# Substitutions in a nanobody against DndE

The starting design was a 118-residue nanobody (VHH), modelled against a largely helical face of DndE, a DNA sulfur modification protein from Bacillota.

Target sequence: MQFRLRTSGKAQELLLELKNATKITPNILSRYAIALSVKQQKPLEELEYDVSGLEFNRHVLTGNFDATFKSLISQREERELTDEEYFPHYIKLHLERGIRMLKAEYDYAGNTEKFLINLMNYAEGGTL

Starting nanobody: QVQLQESGGGLVQAGGSLRLSCAASAALSSFLFVGWYRQAPGKERAAAAAAFSGAGAFAADSVKGRFTISRDNAKNTVYLQMNSLKPEDTAVYYCAADLGEDFLPLYWGQGTQVTVSS

Here is the predicted structure of the unmutated complex.
Amino acid sequence: MQFRLRTSGKAQELLLELKNATKITPNILSRYAIALSVKQQKPLEELEYDVSGLEFNRHVLTGNFDATFKSLISQREERELTDEEYFPHYIKLHLERGIRMLKAEYDYAGNTEKFLINLMNYAEGGTL
Amino acid sequence: QVQLQESGGGLVQAGGSLRLSCAASAALSSFLFVGWYRQAPGKERAAAAAAFSGAGAFAADSVKGRFTISRDNAKNTVYLQMNSLKPEDTAVYYCAADLGEDFLPLYWGQGTQVTVSS
Repeated sequence: MQFRLRTSGKAQELLLELKNATKITPNILSRYAIALSVKQQKPLEELEYDVSGLEFNRHVLTGNFDATFKSLISQREERELTDEEYFPHYIKLHLERGIRMLKAEYDYAGNTEKFLINLMNYAEGGTL
Repeated sequence: QVQLQESGGGLVQAGGSLRLSCAASAALSSFLFVGWYRQAPGKERAAAAAAFSGAGAFAADSVKGRFTISRDNAKNTVYLQMNSLKPEDTAVYYCAADLGEDFLPLYWGQGTQVTVSS
């Protein structure tokens, strides 16, 4: 069963900017973005985003972390999510927030070098 | 699974140099990055330097200009050249790698001690 997700047009713009700056592909950037959002303590908002951006197959977007993201998001919601609730609904909300958070991290770092070092420190202190 | 083996640590006087090596069991091109973290006594482990696929090599501000990372793709080995060493560089240095498909740094070496005497 194939699942597809489209980002907002703004999320596409930010992903392509980050790709051009870092040479990291949008799907890998998106995994970092989702992880940032899942770690964020602020409650996830039920915002409505457009669907005019990049399209991802679920396998391309989440890679080997699909079950991990579902588990972490379910834990955050304090219940076991159905697959339909997890994808595309909750993961899109985290992706959209996370892309904006990732762009803010890039802007704060001020250049690609500092941003990549900061990603290394995020990856070390990581996901849980 | 990927294995990483560090070598080259030791005791050195301030102002001296060391070269650390990290041999990987897989081709370096398979990683998003291969790099070095360090953990000084009582501190959190933090990134020191890395080589990113496609983006080049980078160093943290605290070691910029003194530490240089390089690679030998034929030997699947990453090197950290540490010059003008200071007592503050005393730490356990860890090689780590992030596979793009796994994206988190799931692969760590065992660490090598660097001690810089004043």

All structures and outcomes here were computed, and none came from an assay. Numbering is sequential along each chain, not by an antibody scheme.

The nanobody used its framework as well as its three CDR loops. Its F33, Y37, A47, A50 and F52 surrounded target M120, while its R45, D61 and K64 formed salt bridges with target E124, K114 and E113, respectively. In CDR3, F103 lay against target R31, Y32, A35, F65 and F69. Every substitution below was made in the nanobody.

## Design 1: A59N and L104K

Applied to the starting binder, A59N and L104K were predicted to be strongly detrimental to binding. No reliable complex emerged, so the new contacts are unknown. Previously, A59 had hydrogen-bonded through its backbone to target E113, and L104 had rested on target F65. Lysine may have suited that aromatic surface poorly, but the starting design remained the running best without either change being tested alone.

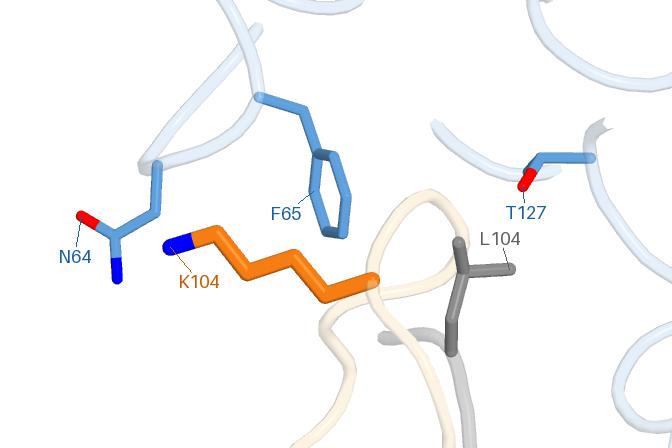
L104K laid onto the earlier pose near target N64, F65 and T127, with the old side chain gray, the new one orange and target residues blue. Throughout, dashed lines are the polar contacts of just the one model drawn; some don't hold up in repeat predictions, and the text doesn't count them.

## Design 2: A55I and F103V

With A55I and F103V, the binder was predicted to hold the target more firmly. In CDR2, A55 had only grazed target T22 and L116, whereas the larger isoleucine leaned on K23. V103 kept target R31 and Y32, gave up A35, F65 and F69, and gained I28. Binder L104 also reached target Y32, although A59 lost its hydrogen bond. Better-fitting hydrophobic side chains may explain the gain, and both were carried forward.

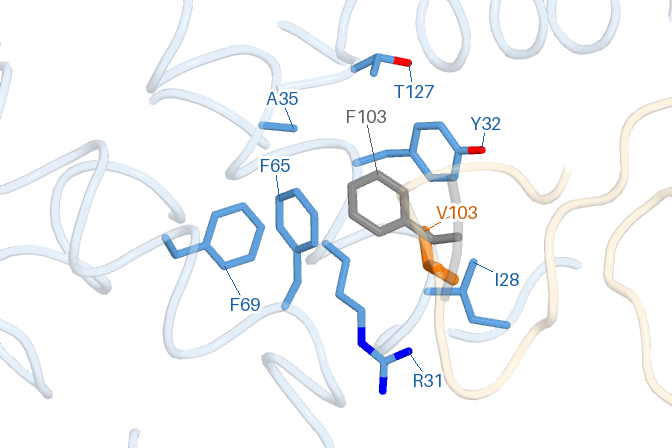
F103V among target I28, R31, Y32, A35, F65 and F69.

## Design 3: F52L, F58A and V103I

In the prediction, F52L, F58A and V103I left affinity far lower than the running best, with no dependable placement of the binder. F52 had covered target L116 and M120, F58 had covered E113, L116 and I117, and V103 had met I28, R31 and Y32. Removing both CDR2 rings at once may have stripped too much hydrophobic surface. All three were dropped.

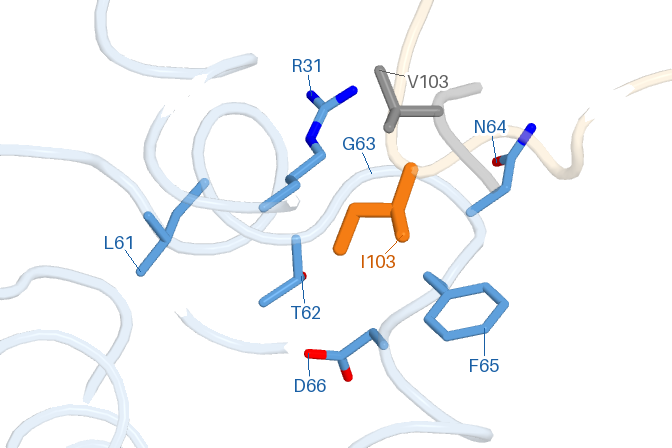
V103I laid onto the earlier pose, with target R31, N64 and F65 among the residues drawn.

## Design 4: L32I, F33Y and F58H

Once L32I, F33Y and F58H were introduced, the modelled interaction weakened sharply, and no trustworthy complex formed. In CDR1, L32 had touched target I24 and Y32, and F33 had touched M120. Tyrosine and histidine put polar groups where phenylalanines had met mostly nonpolar surface, a possible cost. None was kept.

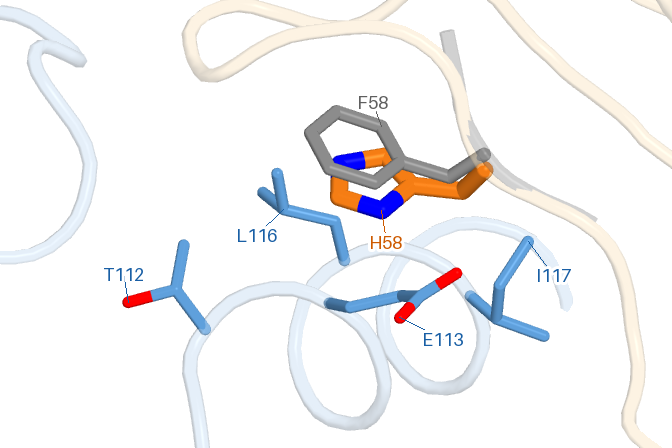
F58H laid onto the earlier pose beside target T112, E113, L116 and I117.

## Design 5: L32R, F52Y and G100R

L32R, F52Y and G100R were predicted to be highly detrimental, again leaving the binder's position unresolved. G100 had made a backbone hydrogen bond to target R31, so arginine there may have brought like charges together. The other two changes added polarity near target I24, L116 and M120. The running best stood.

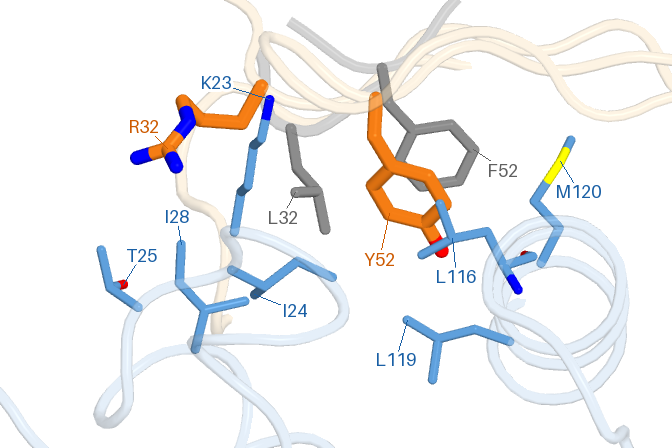
F52Y and L32R laid onto the earlier pose near target I24, I28, L116 and M120.

## Design 6: F58A, D98S and G100T

With F58A, D98S and G100T, the binder was expected to hold the target more firmly. A58 still touched target L116 and I117, so the ring was dispensable here. S98 and T100 lost the hydrogen bonds to target Y32 and R31, keeping only faint contacts. Meanwhile, binder A59 regained its bond to target E113, and L104 reached F69. A smaller residue 58 may have let the neighbouring backbone settle, though no single change can take the credit. This became the running best.

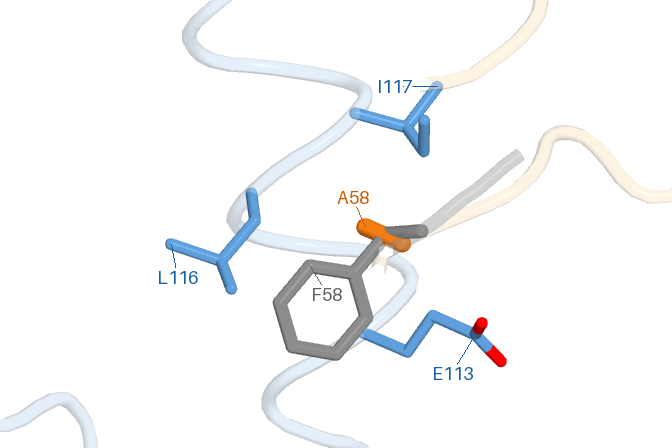
F58A beside target E113, L116 and I117.

## Design 7: L99R and L104V

It seemed that L99R and L104V left predicted affinity much lower. Position 99 made no lasting contact before or after. L104 had spanned target R31, Y32, F65 and F69, but the shorter valine reached only F65 and L128. Binder A48 also took over contacts with target M120 and N121 from A47, and A50 left M120. Lost CDR3 packing was a plausible cause, and the pair was discarded.

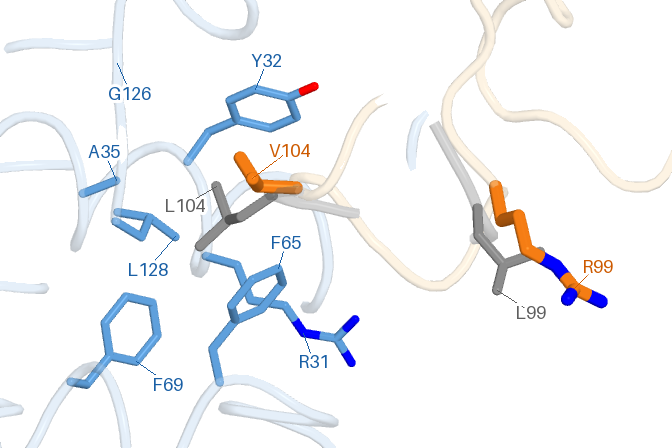
L104V and L99R with target R31, Y32, F65, F69 and L128.

## Design 8: A59Q and L106V

Once A59Q and L106V were introduced, the computed interaction weakened. Q59 preserved the hydrogen bond to target E113, which needs only the backbone. L106 in CDR3 had touched target A123 and E124, whereas valine reached only A123, and binder L104 lost target R31. Reduced packing probably contributed, and neither change was retained.

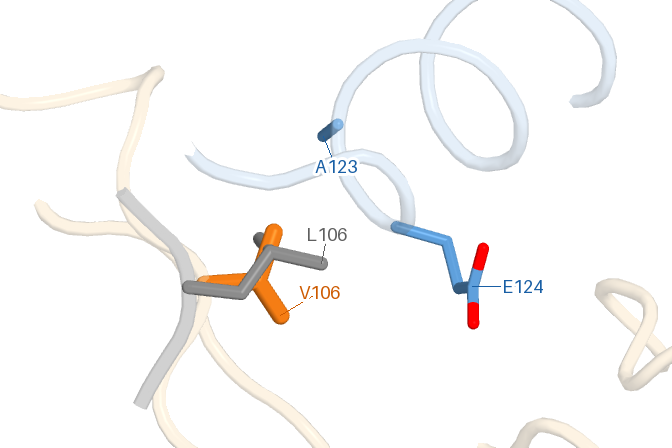
L106V beside target A123 and E124.

## Design 9: F52G, S98Q and D102T

Applied to the running best, F52G, S98Q and D102T were predicted to be very detrimental. With no side chain, G52 lost target L116 and M120. Q98 gained a hydrogen bond to target Y32, and position 102 moved from N64 to F65. Binder A59 lost its bond to target E113 amid other contact changes. The new hydrogen bond apparently could not offset the lost hydrophobic cover, and the set was dropped.

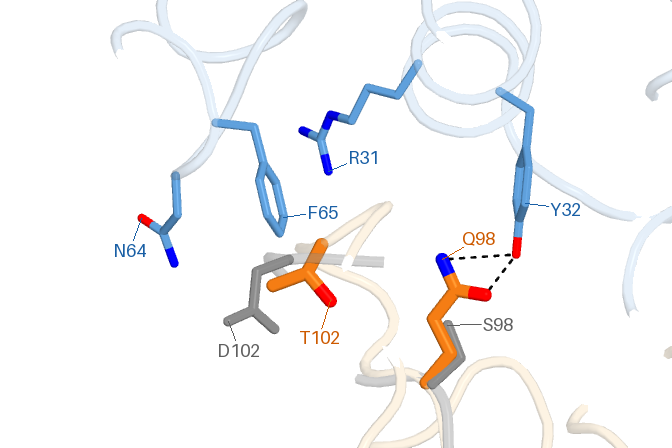
D102T and S98Q near target R31, Y32, N64 and F65.

## Design 10: A57T, A58Y, E101G and V103F

With A57T, A58Y, E101G and V103F, the modelled binder held the target far less firmly and sat differently. T57 lost a faint contact with target E113, while Y58 touched E113 and I117 but left L116. G101 lost the backbone bond to target R31, and F103 met K39 instead of I28, R31 and Y32. Binder L32 and F33 gained contacts, but A59's hydrogen bond and D61's salt bridge disappeared, which may have mattered more. The running best was unchanged.

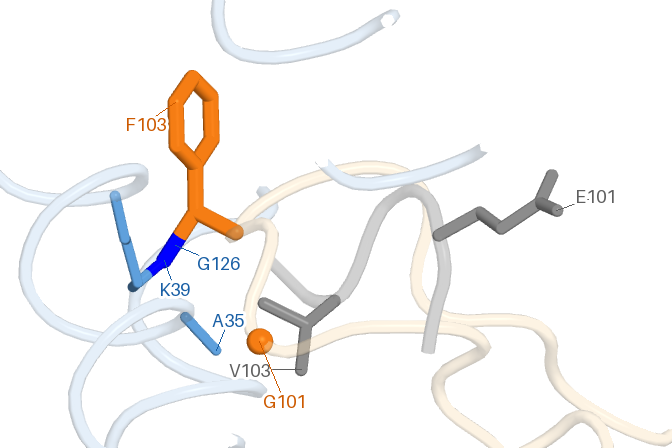
V103F and E101G near target A35, K39 and G126, with the old binder laid onto the new pose.

## Design 11: A59Y and L106M

A59Y and L106M appeared to leave computed affinity lower, and were not kept. Y59 retained the backbone bond to target E113. Methionine, like valine before it, touched target A123 but missed E124. Leucine's shape may fit this site best, although both replacements came with a larger residue 59.

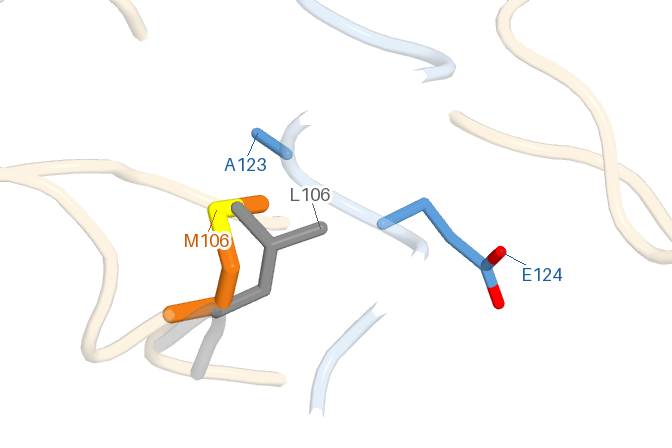
L106M beside target A123 and E124.

## Design 12: F33L, A59R and V103L

Once F33L, A59R and V103L were introduced, the predicted interaction weakened greatly. L33 still touched target M120, and R59 added a salt bridge to E113. However, position 103 and binder L104 both lost target R31, and D102 lost N64. These modest changes did not clearly explain so large a drop, but an extra salt bridge was evidently no guarantee of improvement. All three were discarded.

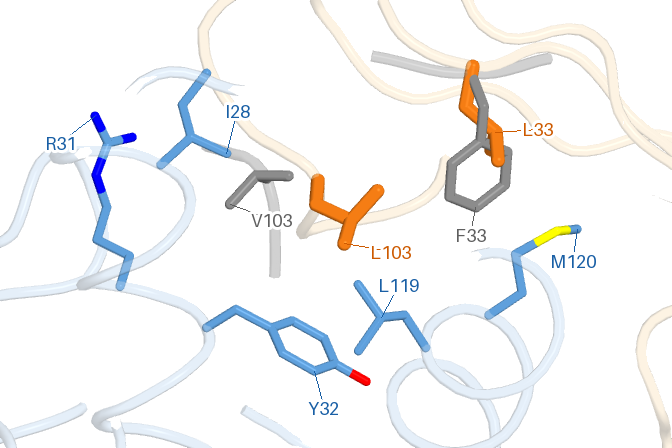
V103L and F33L with target I28, R31, Y32, L119 and M120.

## Design 13: L99R, D102N, L104Y and P105G

Together, L99R, D102N, L104Y and P105G were predicted to be beneficial for binding, and the binder took up a new position. R99 brushed target T68, and N102 traded N64 for a faint contact with K39. Y104 and G105 gave up their predecessors' contacts, including target F65, while binder E101 and V103 let go of R31. In exchange, binder L32 gained F65 and a backbone bond to target Y32, and F33 reached A123.

The benefit may therefore have been indirect, with an altered CDR3 allowing CDR1 to seat more closely. All four were carried forward, including L99R, which had fared poorly alongside L104V.

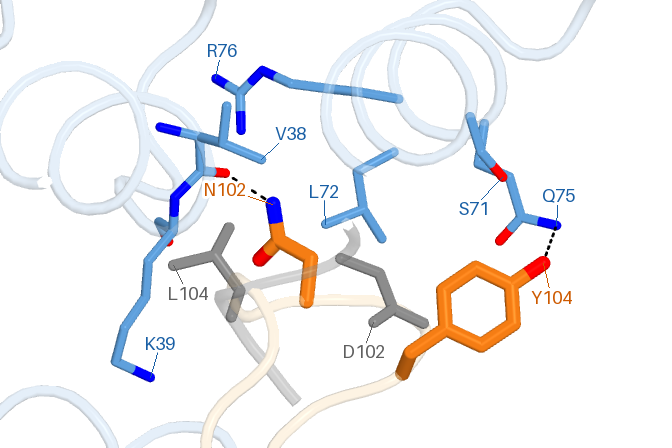
L104Y and D102N near target K39, L72 and Q75, with the old binder laid onto the new pose.

## Design 14: L32Y, S53M, A58R and A59W

With L32Y, S53M, A58R and A59W, the binder was predicted to hold the target much less firmly, and no credible complex was found. Binder L32 and S53 had both made backbone bonds to target Y32, while A58 and A59 had sat against E113. Four larger side chains may have crowded these close approaches. None was kept.

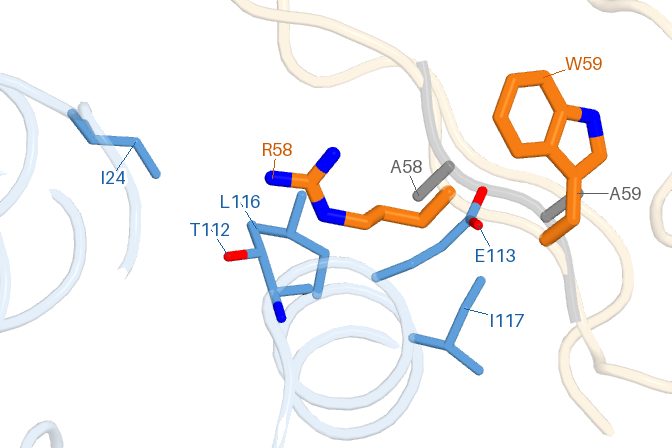
A58R and A59W laid onto the earlier pose near target E113, L116 and I117.

## Design 15: F33I, R99V, N102L and Y104E

It seemed that F33I, R99V, N102L and Y104E left predicted affinity far lower, with the binder displaced. I33 kept target M120 but exchanged A123 for Y32 and L119. V99 and L102 made only glancing contacts, and E104 made no persistent one. Binder F52 lost target M120, and T100 lost A35 and F69. This loss of packing was a likely cost, and the set was dropped.

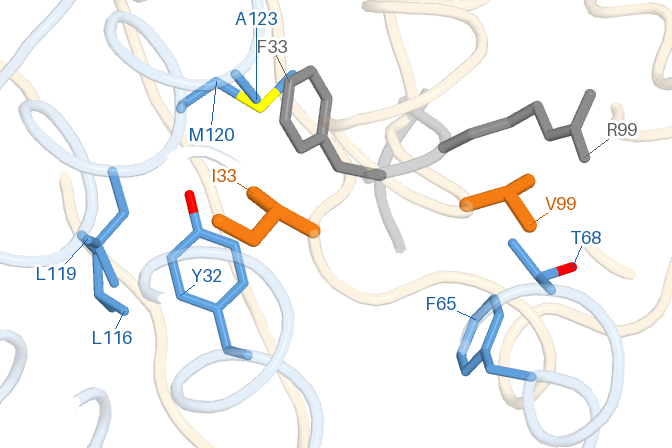
F33I and R99V with target Y32, F65, T68, L119, M120 and A123.

## The best design and what the target favors

Design 13 was the best overall, with a confidently modelled interface and far better predicted binding than the start. It carried A55I, F58A, D98S, L99R, G100T, D102N, F103V, L104Y and P105G.

Final nanobody: QVQLQESGGGLVQAGGSLRLSCAASAALSSFLFVGWYRQAPGKERAAAAAAFSGIGAAAADSVKGRFTISRDNAKNTVYLQMNSLKPEDTAVYYCAASRTENVYGLYWGQGTQVTVSS

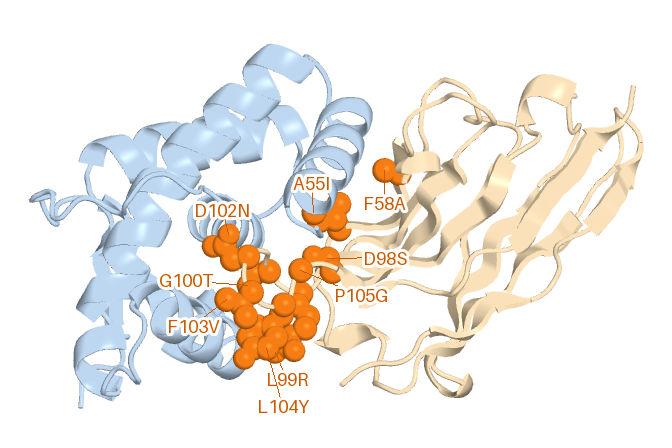
The final complex, with the target pale blue, the binder pale orange and side chains that differ from the start as orange spheres.

The predictions favored a hydrophobic cover over target M120, supplied by binder F33, Y37, A47, A50 and F52. Target Y32 received backbone hydrogen bonds from binder L32 and S53, and hydrophobic contact from L32, F52 and I55, which also reached target I24, I28 and L116. Small residues suited binder positions 58 and 59 beside target E113, T100 rested on target A35 and F69, and leucine at 106 spanned target A123 and E124. The framework's R45, D61 and K64 supplied opposite charges for target E124, K114 and E113.

The predictions argued against replacing binder L32, F33, F52 or L106, and against enlarging A58 or A59, although those changes were always tested in combinations. CDR3 positions 98 to 105 allowed more variation, depending on their neighbours. Overall, the models favored preserving the hydrophobic fit around target M120 and Y32 over adding an individual hydrogen bond or salt bridge.